# Mutating a minibinder against spermidine synthase

The target was spermidine synthase, an enzyme of polyamine biosynthesis. Its site centred on a helix with exposed tyrosine and methionine side chains, flanked by charged residues, and extended onto a nearby loop. The binder was a 66-residue miniprotein with three helices. All structures and outcomes described here were predicted by computation, and none was measured in an experiment.

Target sequence, possibly a single domain: MTRIEVNIPEGISGNYMIRHYTRETESRYWKMYLEMKNEIHDNHTVLIKDGCRMPIMQDSEAEYNEHQWLWDNATGDVLIGGLGIGMIHQALIDNPNVTSVTVVELEQDVVDLVWDHCAKDDSFTLVVADFETWSPPEGSSFDTVWGDTWLVDNSLTMKDYRTLITNKYSEYTTNIGFWGHS

Starting binder: KKPKYDLDNLTESQMKDIASATDKEMDKYGEDYRKILEKIAERFNIPSVDLAFEYVMKAAFNLGLF

In silico complex, binder last:
Amino acid sequence: MTRIEVNIPEGISGNYMIRHYTRETESRYWKMYLEMKNEIHDNHTVLIKDGCRMPIMQDSEAEYNEHQWLWDNATGDVLIGGLGIGMIHQALIDNPNVTSVTVVELEQDVVDLVWDHCAKDDSFTLVVADFETWSPPEGSSFDTVWGDTWLVDNSLTMKDYRTLITNKYSEYTTNIGFWGHS
Amino acid sequence: KKPKYDLDNLTESQMKDIASATDKEMDKYGEDYRKILEKIAERFNIPSVDLAFEYVMKAAFNLGLF
Repeated sequence: MTRIEVNIPEGISGNYMIRHYTRETESRYWKMYLEMKNEIHDNHTVLIKDGCRMPIMQDSEAEYNEHQWLWDNATGDVLIGGLGIGMIHQALIDNPNVTSVTVVELEQDVVDLVWDHCAKDDSFTLVVADFETWSPPEGSSFDTVWGDTWLVDNSLTMKDYRTLITNKYSEYTTNIGFWGHS
Repeated sequence: KKPKYDLDNLTESQMKDIASATDKEMDKYGEDYRKILEKIAERFNIPSVDLAFEYVMKAAFNLGLF
């Protein structure tokens, strides 16, 4: 049973919001979500995009479990698509096989809410760019790529997104994984 | 037999239909979420409770019910 908690203050930047949710004081739909996921923890830090009110990420056990490929495969110079709430950063710091971490986040508002409050060390680099379209600087080297920028409102299907990312980063490595287990 | 709505292409009207039905089942069955989702699965021809859960969550997220 494993969970990585984050300590990000509540706040709003543009259309993005950090909220702290508790099981007993939130909507019946949040309570249903927690019960159906068998989540035993009552308190979560949640990143929300205003207007859609769809959580982007939360520091739940379920969220931790969606990263199993990353835990098993991260090595060397790691490229991460998506900052989220920076939940995975402490696990990467603690992994002796990881040399450096580059985090690519499209949204400055997410960076403004999260970056100063999430785990990181001197091996971490933040890039504000579109993970799907940016060109890494000449001479870049990556041994592992982790894609966590697909959302259900993406114009690509999940399959097409994963194909696009795999093809894009194949010149660096074939060690490419994605959020989720299917 | 296939679900009444396509999970990948839910319209706002369809999401409201799912949420309205879910609210009624929660009013009736309280926190018996598996029973609630069984009723939602039955109503919308969804083959499993787990898939009904996905429909309900997608509707709730997109309608701001969290």

At the start, the binder's first helix lay against target R28 and Y29, and its second against target M32 and M36. The third helix and C-terminal tail covered target Y29, W30, M32 and Y33 and reached target M54 and P55. Each mutant was made from the incumbent, the best design so far, and compared with it.

## 1. D27Y+G64D

The D27Y+G64D mutant was predicted to bind worse and was dropped. In helix 1, D27 had formed a salt bridge with target R28, which the neutral tyrosine only grazed. Binder D23 lost its bridge to that arginine too. Tail position 64 made no lasting contact in either form, so the lost charge pairing seemed the likelier cause.

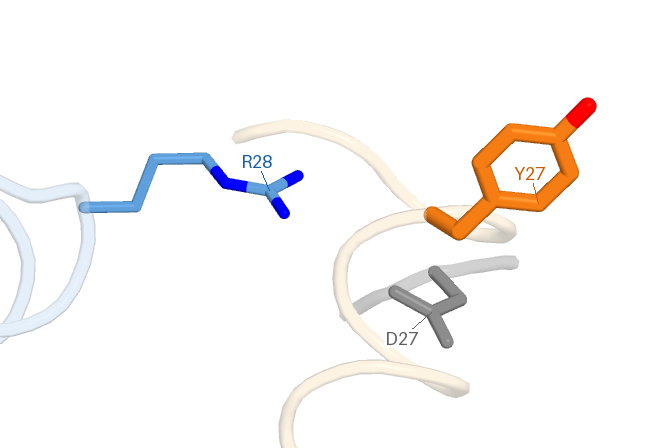
D27Y beside target R28, with the old side chain in gray, the new one in orange and the target in blue. Each close-up shows one of several predicted models, with close polar atoms joined by dashes; only those that persist from model to model count as bonds in the text.

## 2. G64D+F66V

G64D+F66V scored above the starting design and became the incumbent. The binder's terminal F66 had rested on target Y29, W30 and Y33, whereas the smaller valine sat against target Y21 and W30. D64 only brushed target R19. Elsewhere, binder D8 gained a salt bridge with target R53, and binder F61 traded target M54 for W30. The tail may have settled more comfortably, but neither mutation was tested alone.

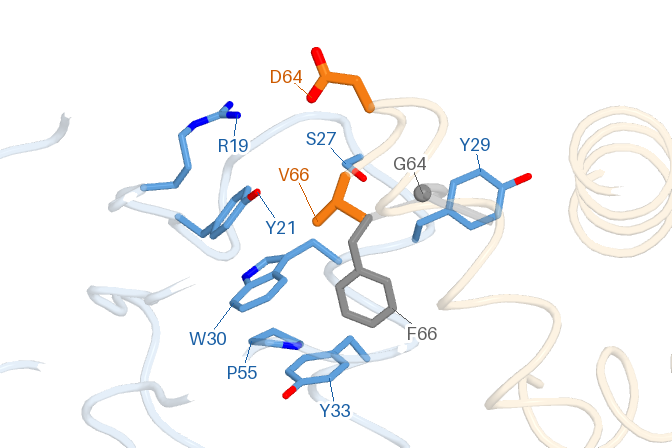
F66V and G64D, with target R19, Y21, Y29, W30 and Y33 among the residues drawn.

## 3. K1R

With K1R, predicted affinity stayed about level, and the incumbent remained. The swap preserved the positive charge at the binder's N-terminus, where neither side chain held on to the target.

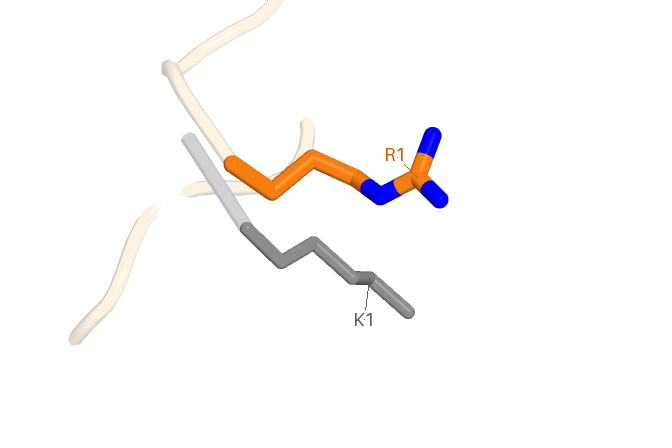
K1R, with no target residue close enough to draw.

## 4. M26F+Y33F

M26F+Y33F scored about even with the incumbent and was not kept. In helix 1, F26 lay against target R28, Y29 and M32, as methionine had. In helix 2, F33 retained target K31, M32 and E35, suggesting that the tyrosine hydroxyl was dispensable. Binder E31 gained a salt bridge to target K31 while binder D23 lost one to target R28, changes that may have offset each other.

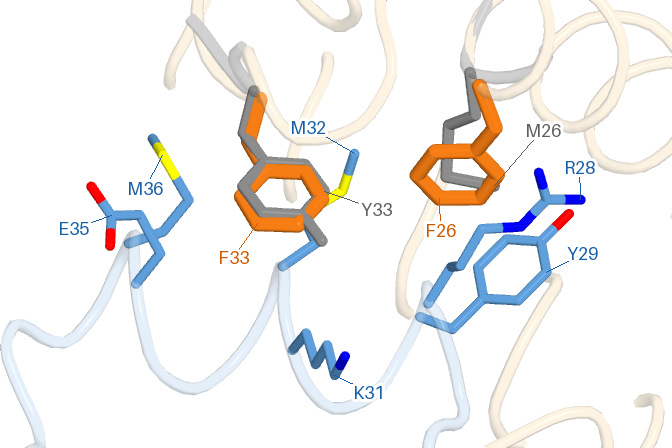
M26F and Y33F with target R28, Y29, K31, M32, E35 and M36.

## 5. V49T+F53A

Predicted affinity fell with V49T+F53A, and both helix 3 mutations were discarded. Position 49 skimmed target M36 before and after. The F53 ring, however, had nestled among target M32, Y33, M36 and M54, and alanine kept none of these contacts. Binder M57 also lost target M32. Removing a large side chain from this hydrophobic patch probably explained the fall, although F53A was not isolated.

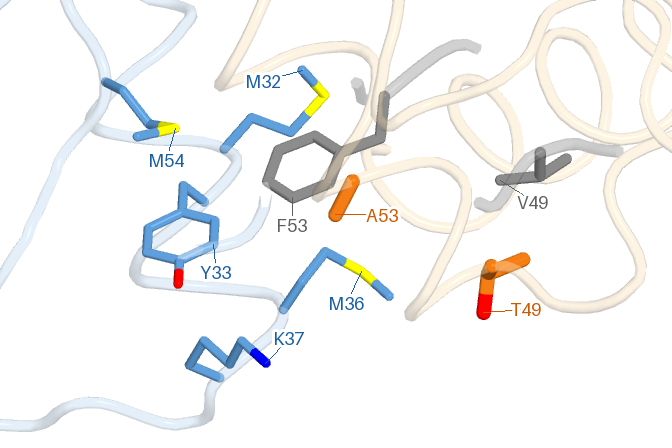
F53A and V49T with target M32, Y33, M36, K37 and M54.

## 6. V66Q

The V66Q mutant was expected to be a stronger binder and took over as the incumbent. The polar glutamine gave up valine's contacts with target Y21 and W30 and only brushed target V152, and the binder shifted on the target. In its N-terminal loop, D8 exchanged the salt bridge to target R53 for a backbone hydrogen bond with target K159, and N9 hydrogen-bonded to target T157. Binder E31 also paired with target K31. The benefit probably came from this repositioning more than from any contact of the glutamine itself.

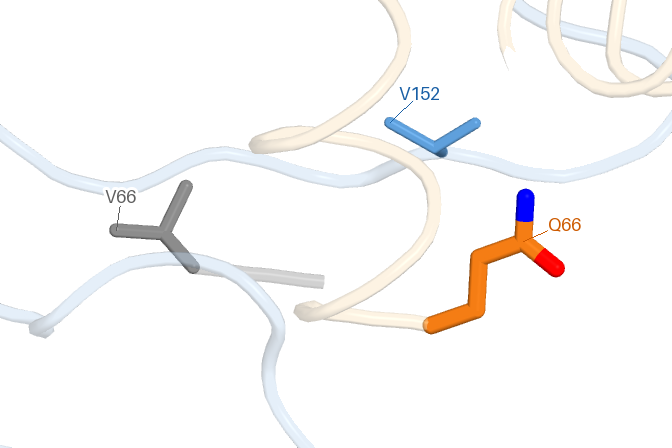
V66Q near target V152, with the old binder laid onto the new pose.

## 7. A19I

A19I scored below the incumbent and was rejected. In helix 1, the backbone of A19 had hydrogen-bonded to target Y29, and isoleucine replaced that bond with packing against the same residue. Binder D8 and N9 lost their hydrogen bonds to target K159 and T157. The bulky, branched side chain may have nudged the binder enough to disturb contacts elsewhere.

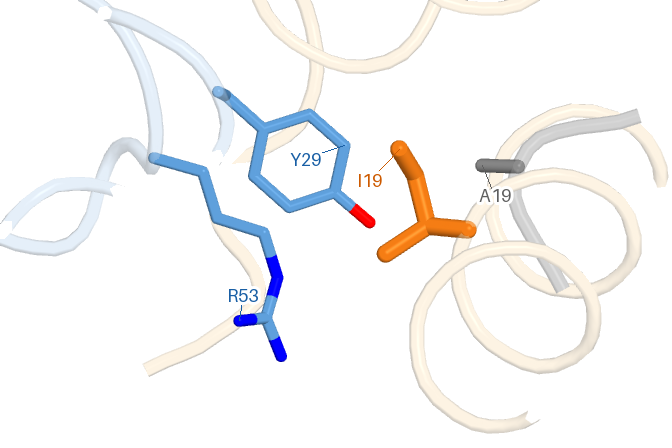
A19I with target Y29 and R53.

## 8. Y5I+K58M

Y5I+K58M was predicted to bind about as well as the incumbent, which stayed. Loop position 5 had no stable contact either way. In helix 3, K58 had touched target M158 while sitting near the like charge of target R162. Methionine removed that charge and added packing on target W150. Any benefit may have been cancelled by lost hydrogen bonds from binder N9 to target T157 and from binder D64 to the backbone of target M54.

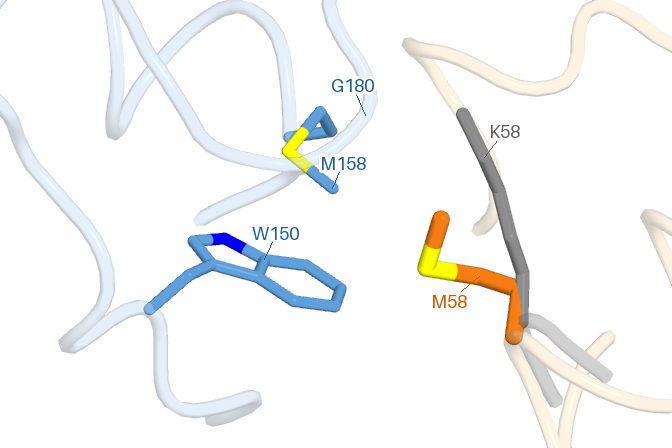
K58M with target W150, M158 and G180.

## 9. P3S+L63R

Predicted affinity rose with P3S+L63R, and both mutations were carried forward. Loop position 3 made no lasting contact. In the tail, L63 had merely grazed target R53, whereas arginine lay along target K49 and G51, despite the lysine's like charge. Binder M15 gained target W150, and binder A19 and D23 settled against target R53, although some other packing was lost. The new contacts plausibly outweighed the repulsion, but the two mutations' contributions were not separated.

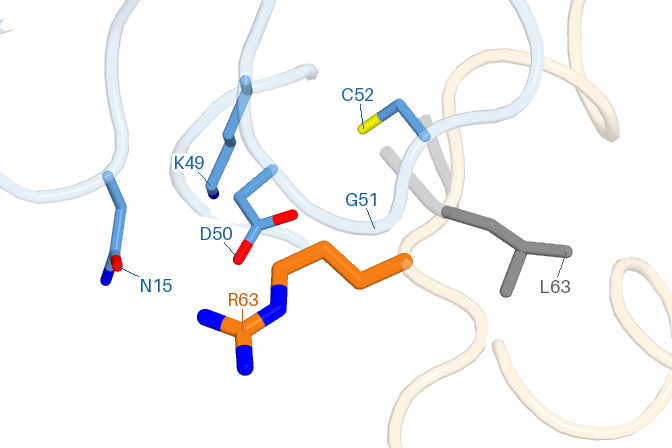
L63R with target N15, K49, D50, G51 and C52, the old binder laid onto the new pose.

## 10. K1R+A19I

The K1R+A19I mutant was expected to be a weaker binder and was set aside. Position 1 again found no partner. This time I19 kept the backbone hydrogen bond to target Y29 and packed against target Y29 and R53, but binder M15 lost target W150 and binder D23 lost its packing on target R53. Since K1R alone had been neutral and A19I alone unfavorable, extra bulk at position 19 was the likely cause.

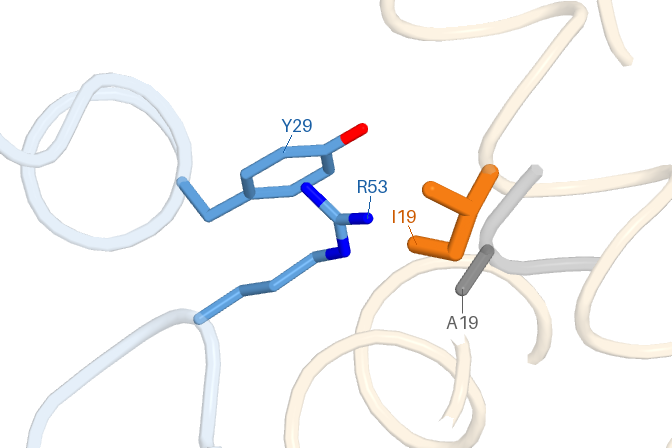
A19I beside target Y29 and R53.

## 11. K1R

K1R alone scored about the same as the incumbent and was not adopted. Neither lysine nor arginine engaged the target, which supported attributing the previous mutant's decline to A19I.

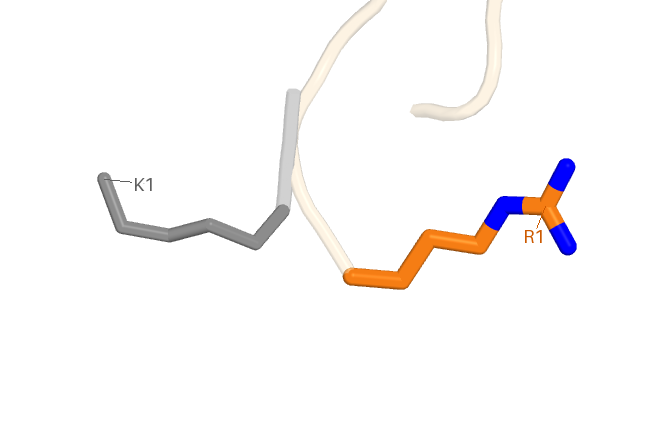
K1R, with no target residue within drawing range.

## 12. K1R+M26L

K1R+M26L was expected neither to help nor to hurt, so the incumbent stood. The N-terminal residue remained free, and leucine in helix 1 reproduced methionine's contacts with target R28, Y29 and M32. Together with the earlier phenylalanine, this suggested that position 26 accepted several sizeable hydrophobic side chains.

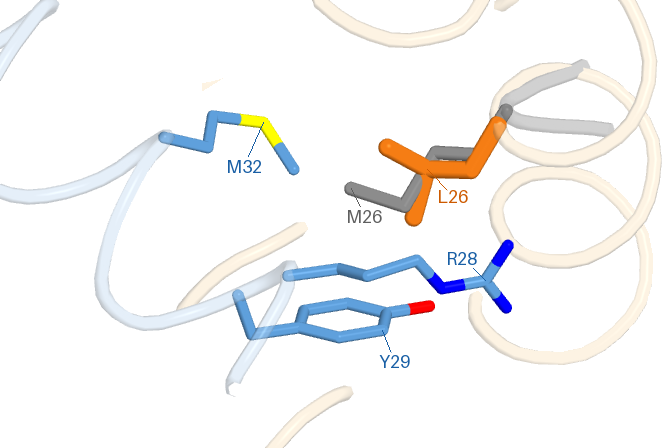
M26L with target R28, Y29 and M32.

## 13. K2F+Y5I

Predicted affinity was essentially unchanged by K2F+Y5I, and neither mutation was kept. Both sat in the binder's N-terminal loop and lacked a stable contact before and after, so the new hydrophobic side chains apparently found no target surface to cover.

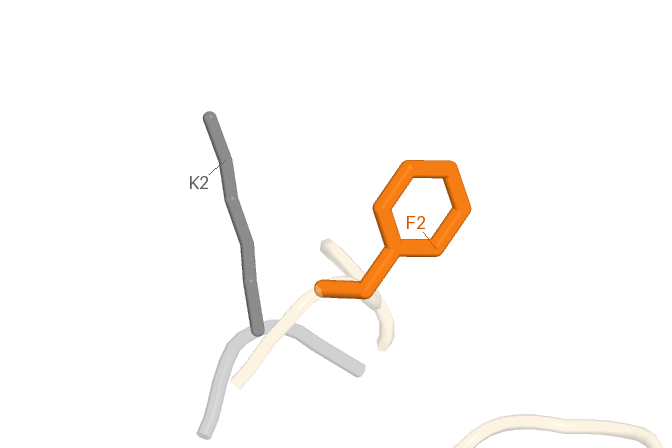
K2F, with no target residue near enough to show.

## 14. Y5I+M26L

Y5I+M26L scored on a par with the incumbent and did not replace it. Position 5 stayed uninvolved, while L26 kept target R28 and Y29 but lost target M32. Binder M15 gained target N154, and the charge of binder R63 no longer sat close to target K49. These changes were evidently minor or mutually offsetting.

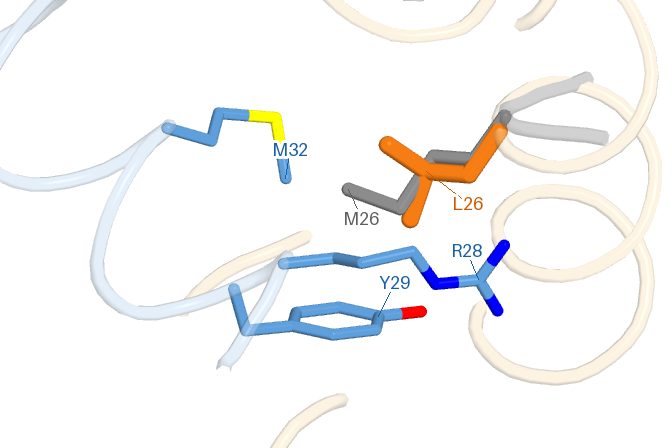
M26L beside target R28, Y29 and M32.

## 15. K1R+K2F

The K1R+K2F mutant was predicted to bind much like the incumbent, which was retained. The binder's first two residues formed no persistent target contact in either version, consistent with the earlier swaps there.

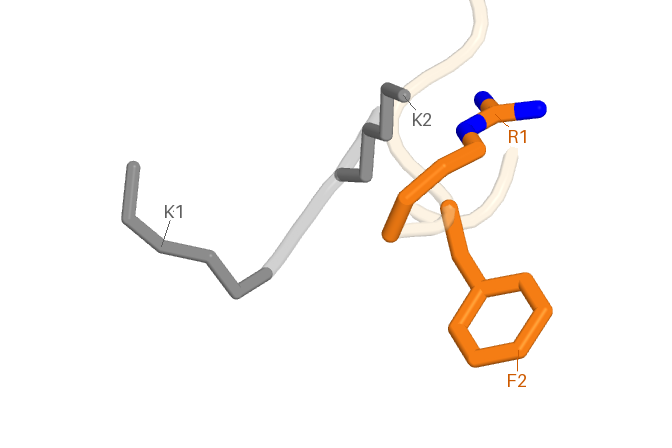
K1R and K2F, with the old binder laid onto the new pose and no target residue close enough to draw.

## The final design

The best design was mutant 9, which scored far above the start. It carried P3S+L63R+G64D+F66Q, with position 66 having passed through valine.

Final binder: KKSKYDLDNLTESQMKDIASATDKEMDKYGEDYRKILEKIAERFNIPSVDLAFEYVMKAAFNRDLQ

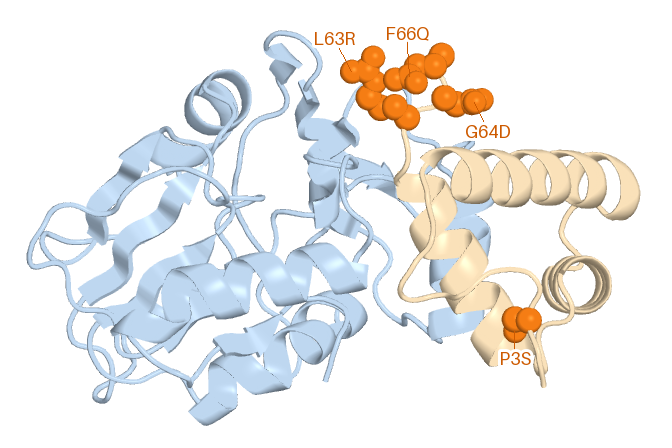
The final complex, with the target in pale blue, the binder in pale orange and side chains that differ from the start as orange spheres.

## What the predictions favored

The predictions favored hydrophobic cover for the helix bearing target Y29, M32, Y33 and M36, supplied by binder M26, Y33, L37, F53, V56 and M57. A large side chain appeared important at binder position 53, while position 26 tolerated leucine or phenylalanine and position 33 either tyrosine or phenylalanine. The ring of binder F61 covered a second patch, formed by target M54, I56, L151 and W179.

Around this core, acidic binder residues met basic target residues: D23 and D27 paired with target R28, D23 and D64 with target R53, E31 with target K31, E54 with target K37, and D8 with target R162. Backbone hydrogen bonds tied binder A60 and D64 to the target's G51–M54 loop, with the long side chain of binder R63 alongside, while binder D8 and N9 held target T157–K159.

The predictions preferred a small alanine to isoleucine at binder position 19, and a polar glutamine to valine at position 66. They argued against the mutants that removed the acid at 27 or the ring at 53, and showed no gain from the substitutions tried at positions 1, 2 and 5.